User: The target is a DUF4325 domain-containing protein from Candidatus Terrybacteria.

Target sequence: MVGLRINMVDFGTFLSDRKKADADFLSVEPKLLAMPDGAVVVLNFEGISMLTPSFADEFITRVRSVVGKDRVEIEGTDDSVLQNAIETADWV

Starting nanobody, numbered sequentially: EVQLVESGGGLVQAGGSLRLSCAASGSTSNIYAMGWYRQAPGKQRVVVASINSGGRTFYSNSVKGRFTISRDNAKNTVYLQMNSLKPEDTAVYYCWLDTYYAREYWGQGTQVTVSS

A model of the two together, with the target as the first chain:
Amino acid sequence: MVGLRINMVDFGTFLSDRKKADADFLSVEPKLLAMPDGAVVVLNFEGISMLTPSFADEFITRVRSVVGKDRVEIEGTDDSVLQNAIETADWV
Amino acid sequence: EVQLVESGGGLVQAGGSLRLSCAASGSTSNIYAMGWYRQAPGKQRVVVASINSGGRTFYSNSVKGRFTISRDNAKNTVYLQMNSLKPEDTAVYYCWLDTYYAREYWGQGTQVTVSS
Repeated sequence: MVGLRINMVDFGTFLSDRKKADADFLSVEPKLLAMPDGAVVVLNFEGISMLTPSFADEFITRVRSVVGKDRVEIEGTDDSVLQNAIETADWV
Repeated sequence: EVQLVESGGGLVQAGGSLRLSCAASGSTSNIYAMGWYRQAPGKQRVVVASINSGGRTFYSNSVKGRFTISRDNAKNTVYLQMNSLKPEDTAVYYCWLDTYYAREYWGQGTQVTVSS
């Protein structure tokens, strides 16, 4: 079941900078910690102009560390540039 | 290892122009994007403009139409042409790049001061 949907455009349309990624994560961390057991968080990237590998790595890794890798779903990645940045976060 | 060397900052009157340059050296084969951020006193650093390896550009709304980012691929150098400068453009401007391996690098920063 979906416990939380995060629309990434709420943080801006250019997502870069690990320091910004950390701040954006901290703004949603209380909601992640309040999620029911077994619920998933959906990260919606629809409307993003650019996502960099460093932002994706920092933000997505932090979310996964709170809720577990199997409880994070990613959507809105119909641009190959966005998909490459997200896939970079999965390599390490 | 990547090193970034910025140049071109300074003091300019409102309405004036400046051109910033940033040269990347070292292990430059995996650059995902290069660009410019700025940080005004007491604020978080924010993107100004970027250009990715495919030539796609991004401009923050506050600089669209006034600033132009460009790249010289042979020199791994990015330029920021800043026209119609305003006092609110006053900040330290940082060259930035990110790699396909999620390693980001930042320059030392160059001060741009726009007097009214």

Model: All structures and binding changes here are computed predictions, not laboratory measurements.

User: The binder's Y32, in CDR1, lies against target T52, P53 and V81 and hydrogen-bonds to the backbone of L51 and V81. Suppose someone changes Y to D at position 32. Is that an upgrade for binding?

Model: No, a predicted downgrade, so the starting design remains the current lead. D32 keeps only target P53, and despite small gains elsewhere, binder R45 and W106 lose target D17. A short, charged side chain probably covers this largely nonpolar patch poorly.

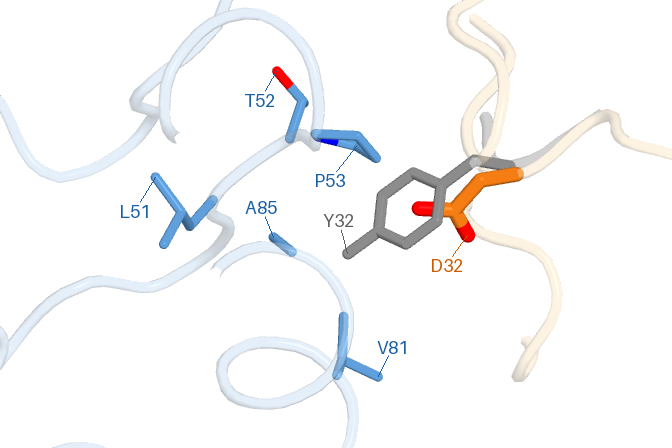
Y to D at position 32 beside target L51, T52, P53 and V81, with the old side chain gray, the new one orange and target residues blue. Here and below, any dashes link polar atoms that lie close in one sampled model; the text goes by what most predictions agree on, which may be fewer bonds.

User: The next design has N to R at position 52, R to K at 56, Y to V at 101 and E to Q at 104. N52 touches target M50, R56 bonds to target S49 and D79, Y101 grazes target T88, and E104 meets target D17, R18 and S54. Does this sacrifice binding strength?

Model: Yes, predicted strength falls sharply. The binder has no reliable placement, so there are no new contacts to interpret, and no single substitution can be blamed.

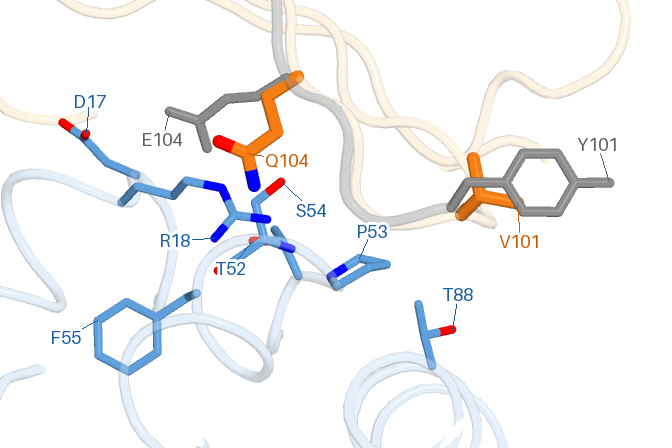
E to Q at position 104 and Y to V at 101, overlaid on the earlier pose near target D17, R18, S54 and T88.

User: Take Y to F at position 32, N to D at 52, R to S at 56 and Y to S at 101. The old residues' target partners include V81, M50, D79 and, faintly, T88, respectively. True or false: this strengthens binding.

Model: True, predicted binding improves, and this becomes the current lead. F32 rests against target M50, T52, P53 and V81 without tyrosine's hydrogen bonds. D52 only brushes target M50, S101 brushes target T88 and W91, and S56 has no lasting partner. The hydroxyl at 32 and the salt bridge from 56 appear dispensable, though the gain cannot be assigned to one substitution.

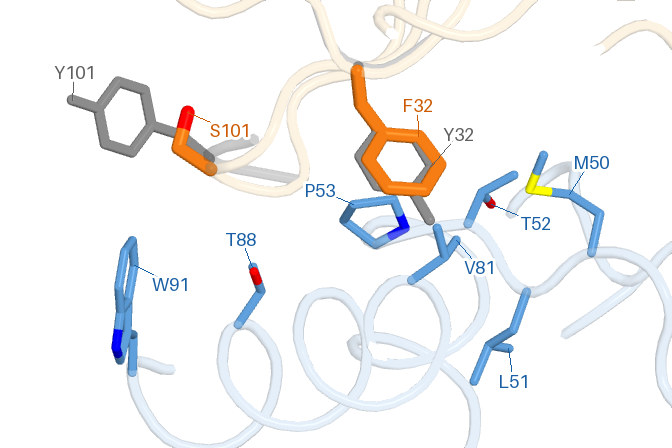
Y to F at position 32 and Y to S at 101, with target M50, P53, V81, T88 and W91.

User: Binder A33 has no consistent target contact. Suppose someone changes A to I at position 33. Would that be an upgrade?

Model: Yes, a predicted upgrade, and I33 joins the current lead. It reaches target F14 and M50, while binder Y37 gains contact with target D17 and binder F32 loses target T52. The larger hydrophobic side chain probably fills space that alanine leaves empty.

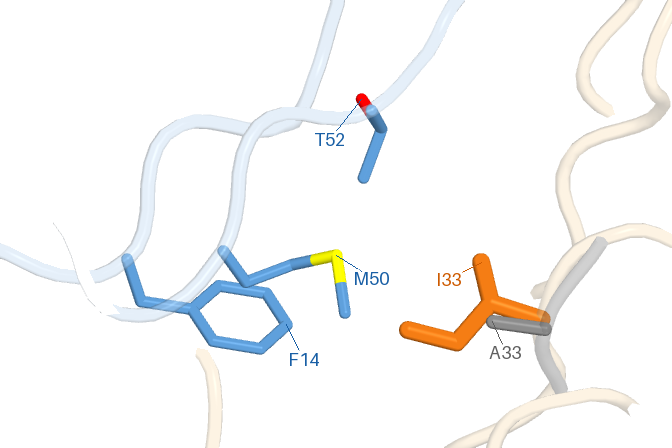
A to I at position 33, with target F14, M50 and T52.

User: Binder S29 also lacks a regular partner. Does S to F at position 29 sacrifice binding strength?

Model: No, predicted strength is preserved, but the current lead keeps serine. F29 finds no partner either, probably because this part of CDR1 lies outside the interface.

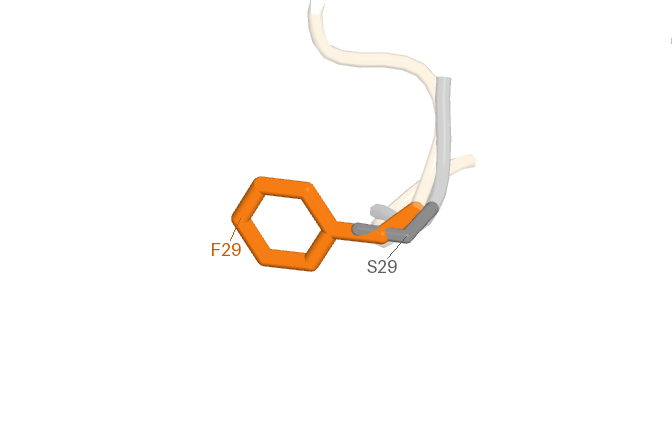
S to F at position 29, with no target residue near enough to draw.

User: Consider I to L at position 33, S to D at 50, D to G at 98 and T to K at 99. I33 touches target F14 and M50, S50 touches target F14, D98 hydrogen-bonds to target T52 and S54, and T99 grazes target P53. True or false: this strengthens binding.

Model: False; predicted binding gets much weaker, and the binder sits differently. L33 touches target F14, D50 hydrogen-bonds to target T13, and G98 and K99 make only glancing contacts. Losing the D98 hydrogen bonds is a plausible cause, but this design does not isolate it.

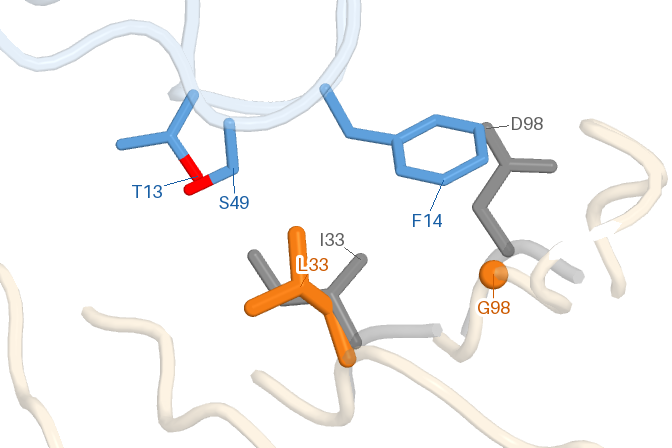
I to L at position 33 and D to G at 98 near target T13, F14 and S49, with the old binder overlaid on the new pose.

User: Binder S101, in CDR3, just brushes target T88. Would S to A at position 101 be an upgrade?

Model: No, more of a wash in the prediction, so serine stays. A101 brushes the same residue, suggesting that the hydroxyl contributes little.

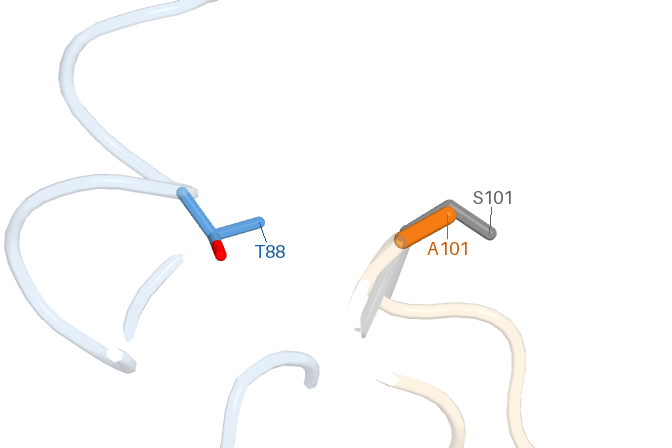
S to A at position 101, with target T88.

User: Binder E104 lies against target D17, R18 and S54 and hydrogen-bonds to the R18 backbone, although D17 shares its negative charge. Does E to R at position 104 sacrifice binding strength?

Model: Yes, a great deal of predicted strength is lost, and no dependable pose emerges. Arginine might seem a good partner for target D17, but it cannot accept a hydrogen bond from a backbone NH as glutamate can, and it brings positive charge toward target R18. Those costs probably outweigh any relief from repulsion.

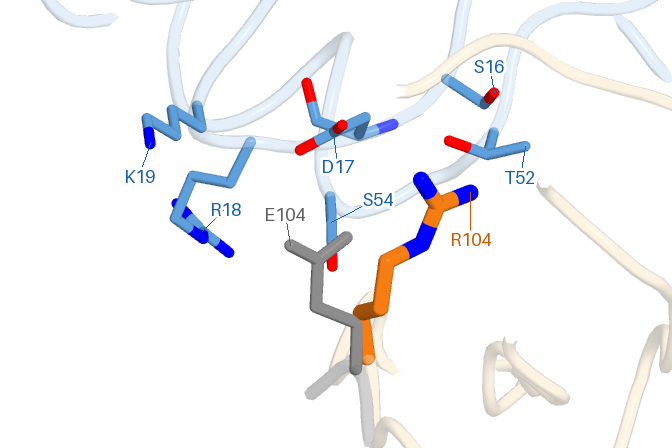
E to R at position 104, overlaid on the earlier pose near target D17, R18, K19 and S54.

User: Binder Y100 hydrogen-bonds through its backbone to target T88. True or false: Y to F at position 100 strengthens binding.

Model: False; predicted binding is essentially unchanged, and tyrosine stays. F100 makes the same backbone bond, which presumably has no need of the side chain's hydroxyl.

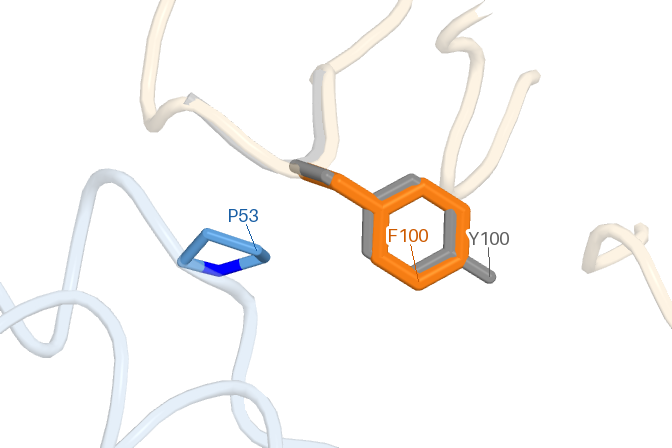
Y to F at position 100, with target P53.

User: Suppose someone combines S to R at position 50, D to E at 98, Y to R at 100 and A to Y at 102. S50 touches target F14, D98 bonds to target T52 and S54, and Y100 to target T88. A102 nestles against target P53 and D57, its backbone bonding to R18 and S54. Is that an upgrade?

Model: No, a large predicted downgrade, with no trustworthy binding arrangement. Larger side chains at 50, 98 and 102 may crowd closely fitting sites, but their effects cannot be separated.

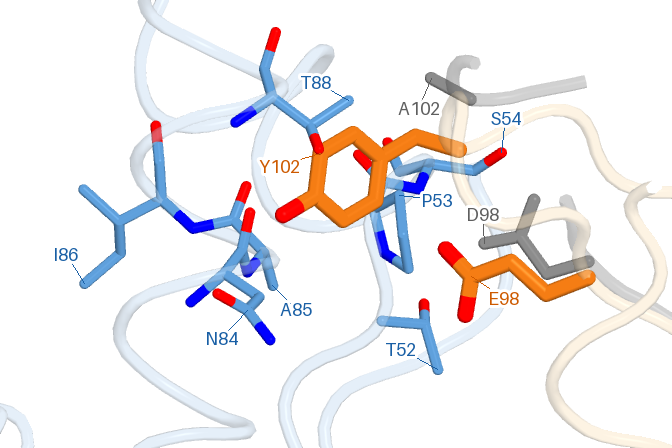
A to Y at position 102 and D to E at 98, overlaid on the earlier pose near target T52, P53, S54 and T88.

User: Back at binder S101, with its faint touch on target T88, does S to T at position 101 sacrifice binding strength?

Model: No, computed strength holds, and the current lead is unchanged. T101 makes no persistent target contact, so that faint touch seems unimportant.

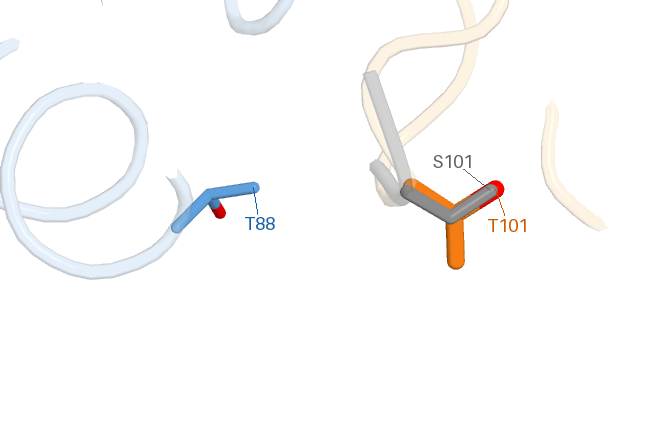
S to T at position 101, with target T88.

User: Take I to L at position 33, F to Y at 58, Y to F at 100 and E to D at 104. I33 touches target F14 and M50, F58 touches target F14, Y100 bonds to target T88, and E104 meets target D17, R18 and S54. True or false: this strengthens binding.

Model: False; modelled binding gets weaker. L33 keeps target M50 but loses F14, which Y58 still touches, and F100 loses its backbone bond. D104 retains the bond to target R18 but fits against only S54. Binder W96 also loses target F14, and binder A102 its bond to target S54. Altered shape at 33 and shorter reach at 104 may loosen the fit, though neither is isolated.

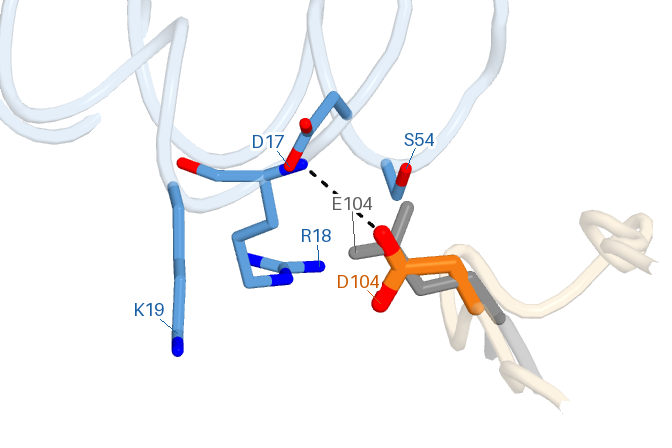
E to D at position 104, with target D17, R18, K19 and S54.

User: Binder F58, in CDR2, leans on target F14. Would F to Y at position 58 alone be an upgrade?

Model: No, a predicted wash, so phenylalanine stays. Y58 keeps that contact, suggesting that either ring serves and that this substitution alone does not explain the previous loss.

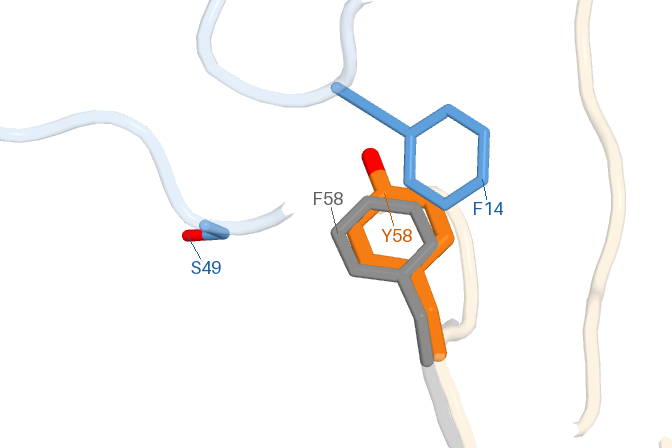
F to Y at position 58, with target F14 and S49.

User: Binder T99 only skims target P53. Does T to M at position 99 sacrifice binding strength?

Model: No, strength is expected to be preserved, and the current lead keeps threonine. M99 skims the same residue, so its extra length apparently adds nothing useful.

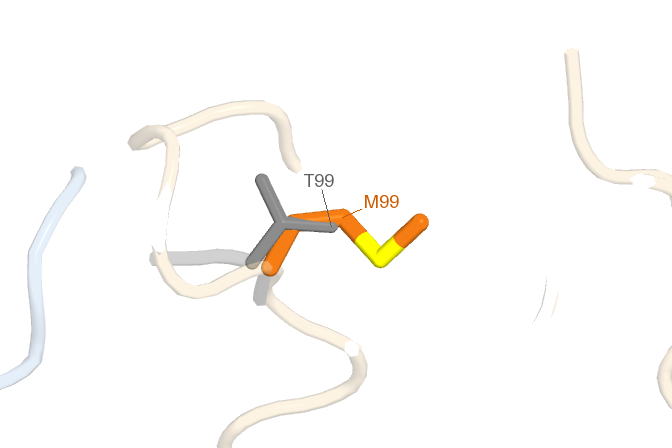
T to M at position 99, with no target residue near enough to draw.

User: Binder W96, in CDR3, sits against target F14, S16 and T52. True or false: W to M at position 96 strengthens binding.

Model: True, predicted binding improves, and M96 enters the current lead. Yet it has no stable target contact, and binder Y37 no longer rests on target D17. The contacts do not explain the gain. A smaller, flexible side chain might let its neighbours settle better, but that is conjecture.

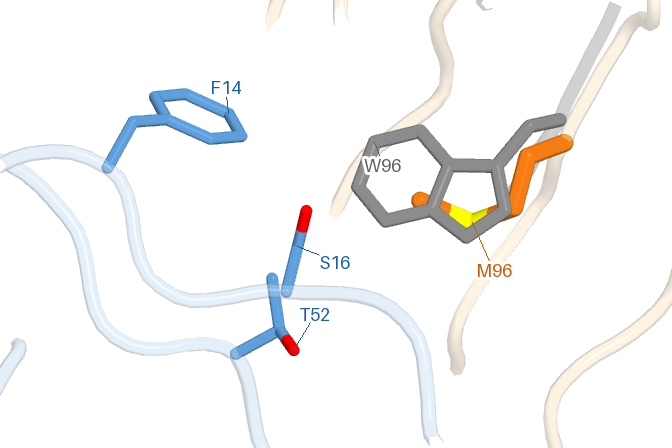
W to M at position 96, with target F14, S16 and T52.

User: Suppose someone changes F to M at position 58, D to R at 98, Y to K at 100 and S to L at 101. F58 touches target F14, D98 bonds to target T52 and S54, and Y100 bonds to target T88, which S101 grazes. Is that an upgrade?

Model: No, a steep predicted downgrade, and the binder cannot be placed with confidence. Arginine at 98 probably cannot reproduce aspartate's compact hydrogen bonding, although the other substitutions may contribute.

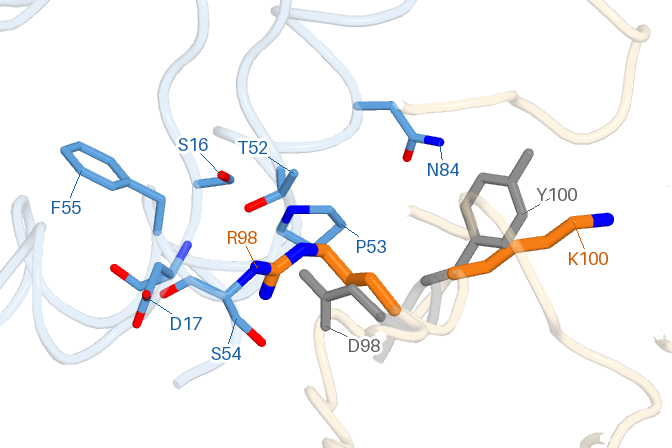
D to R at position 98 and Y to K at 100, overlaid on the earlier pose near target T52, P53, S54 and N84.

User: Which design comes out best overall?

Model: The current lead, whose predicted binding is far better than at the start and whose interface is modelled with confidence. It carries Y to F at position 32, A to I at 33, N to D at 52, R to S at 56, W to M at 96 and Y to S at 101.

Final sequence: EVQLVESGGGLVQAGGSLRLSCAASGSTSNIFIMGWYRQAPGKQRVVVASIDSGGSTFYSNSVKGRFTISRDNAKNTVYLQMNSLKPEDTAVYYCMLDTYSAREYWGQGTQVTVSS

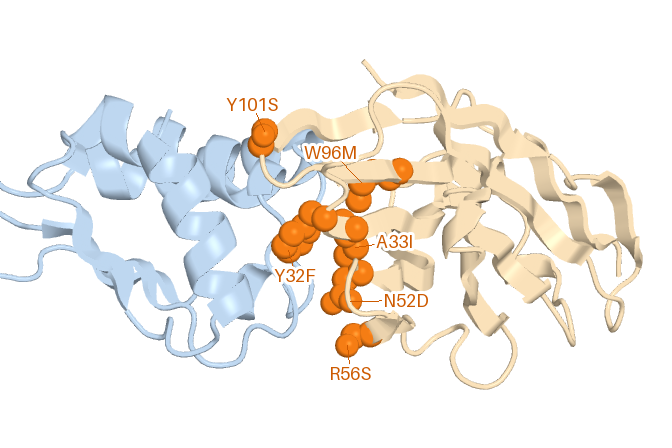
The whole final complex, with the target pale blue, the binder pale orange and side chains that differ from the start as orange spheres.

User: What does this target want from a binder?

Model: The predictions favor hydrophobic cover for target M50, P53 and V81, supplied by an aromatic ring at binder position 32 and isoleucine at 33. Binder V47, S50 and an aromatic residue at 58 surround target F14, and methionine is preferred to tryptophan at 96.

They also favor keeping the polar contacts of CDR3: aspartate at 98 for target T52 and S54, glutamate at 104 for the target R18 backbone, and backbone bonds from binder Y100 and the small A102. In the framework, Y37 bonds to target S16, while R45 and W106 engage target D17.

Binder positions 29, 99, 100 and 101 tolerate the single substitutions tried, without benefit. The predictions argue directly against aspartate at 32 and arginine at 104. Replacing D98 or enlarging A102 also looks risky, though that evidence comes only from designs with several substitutions.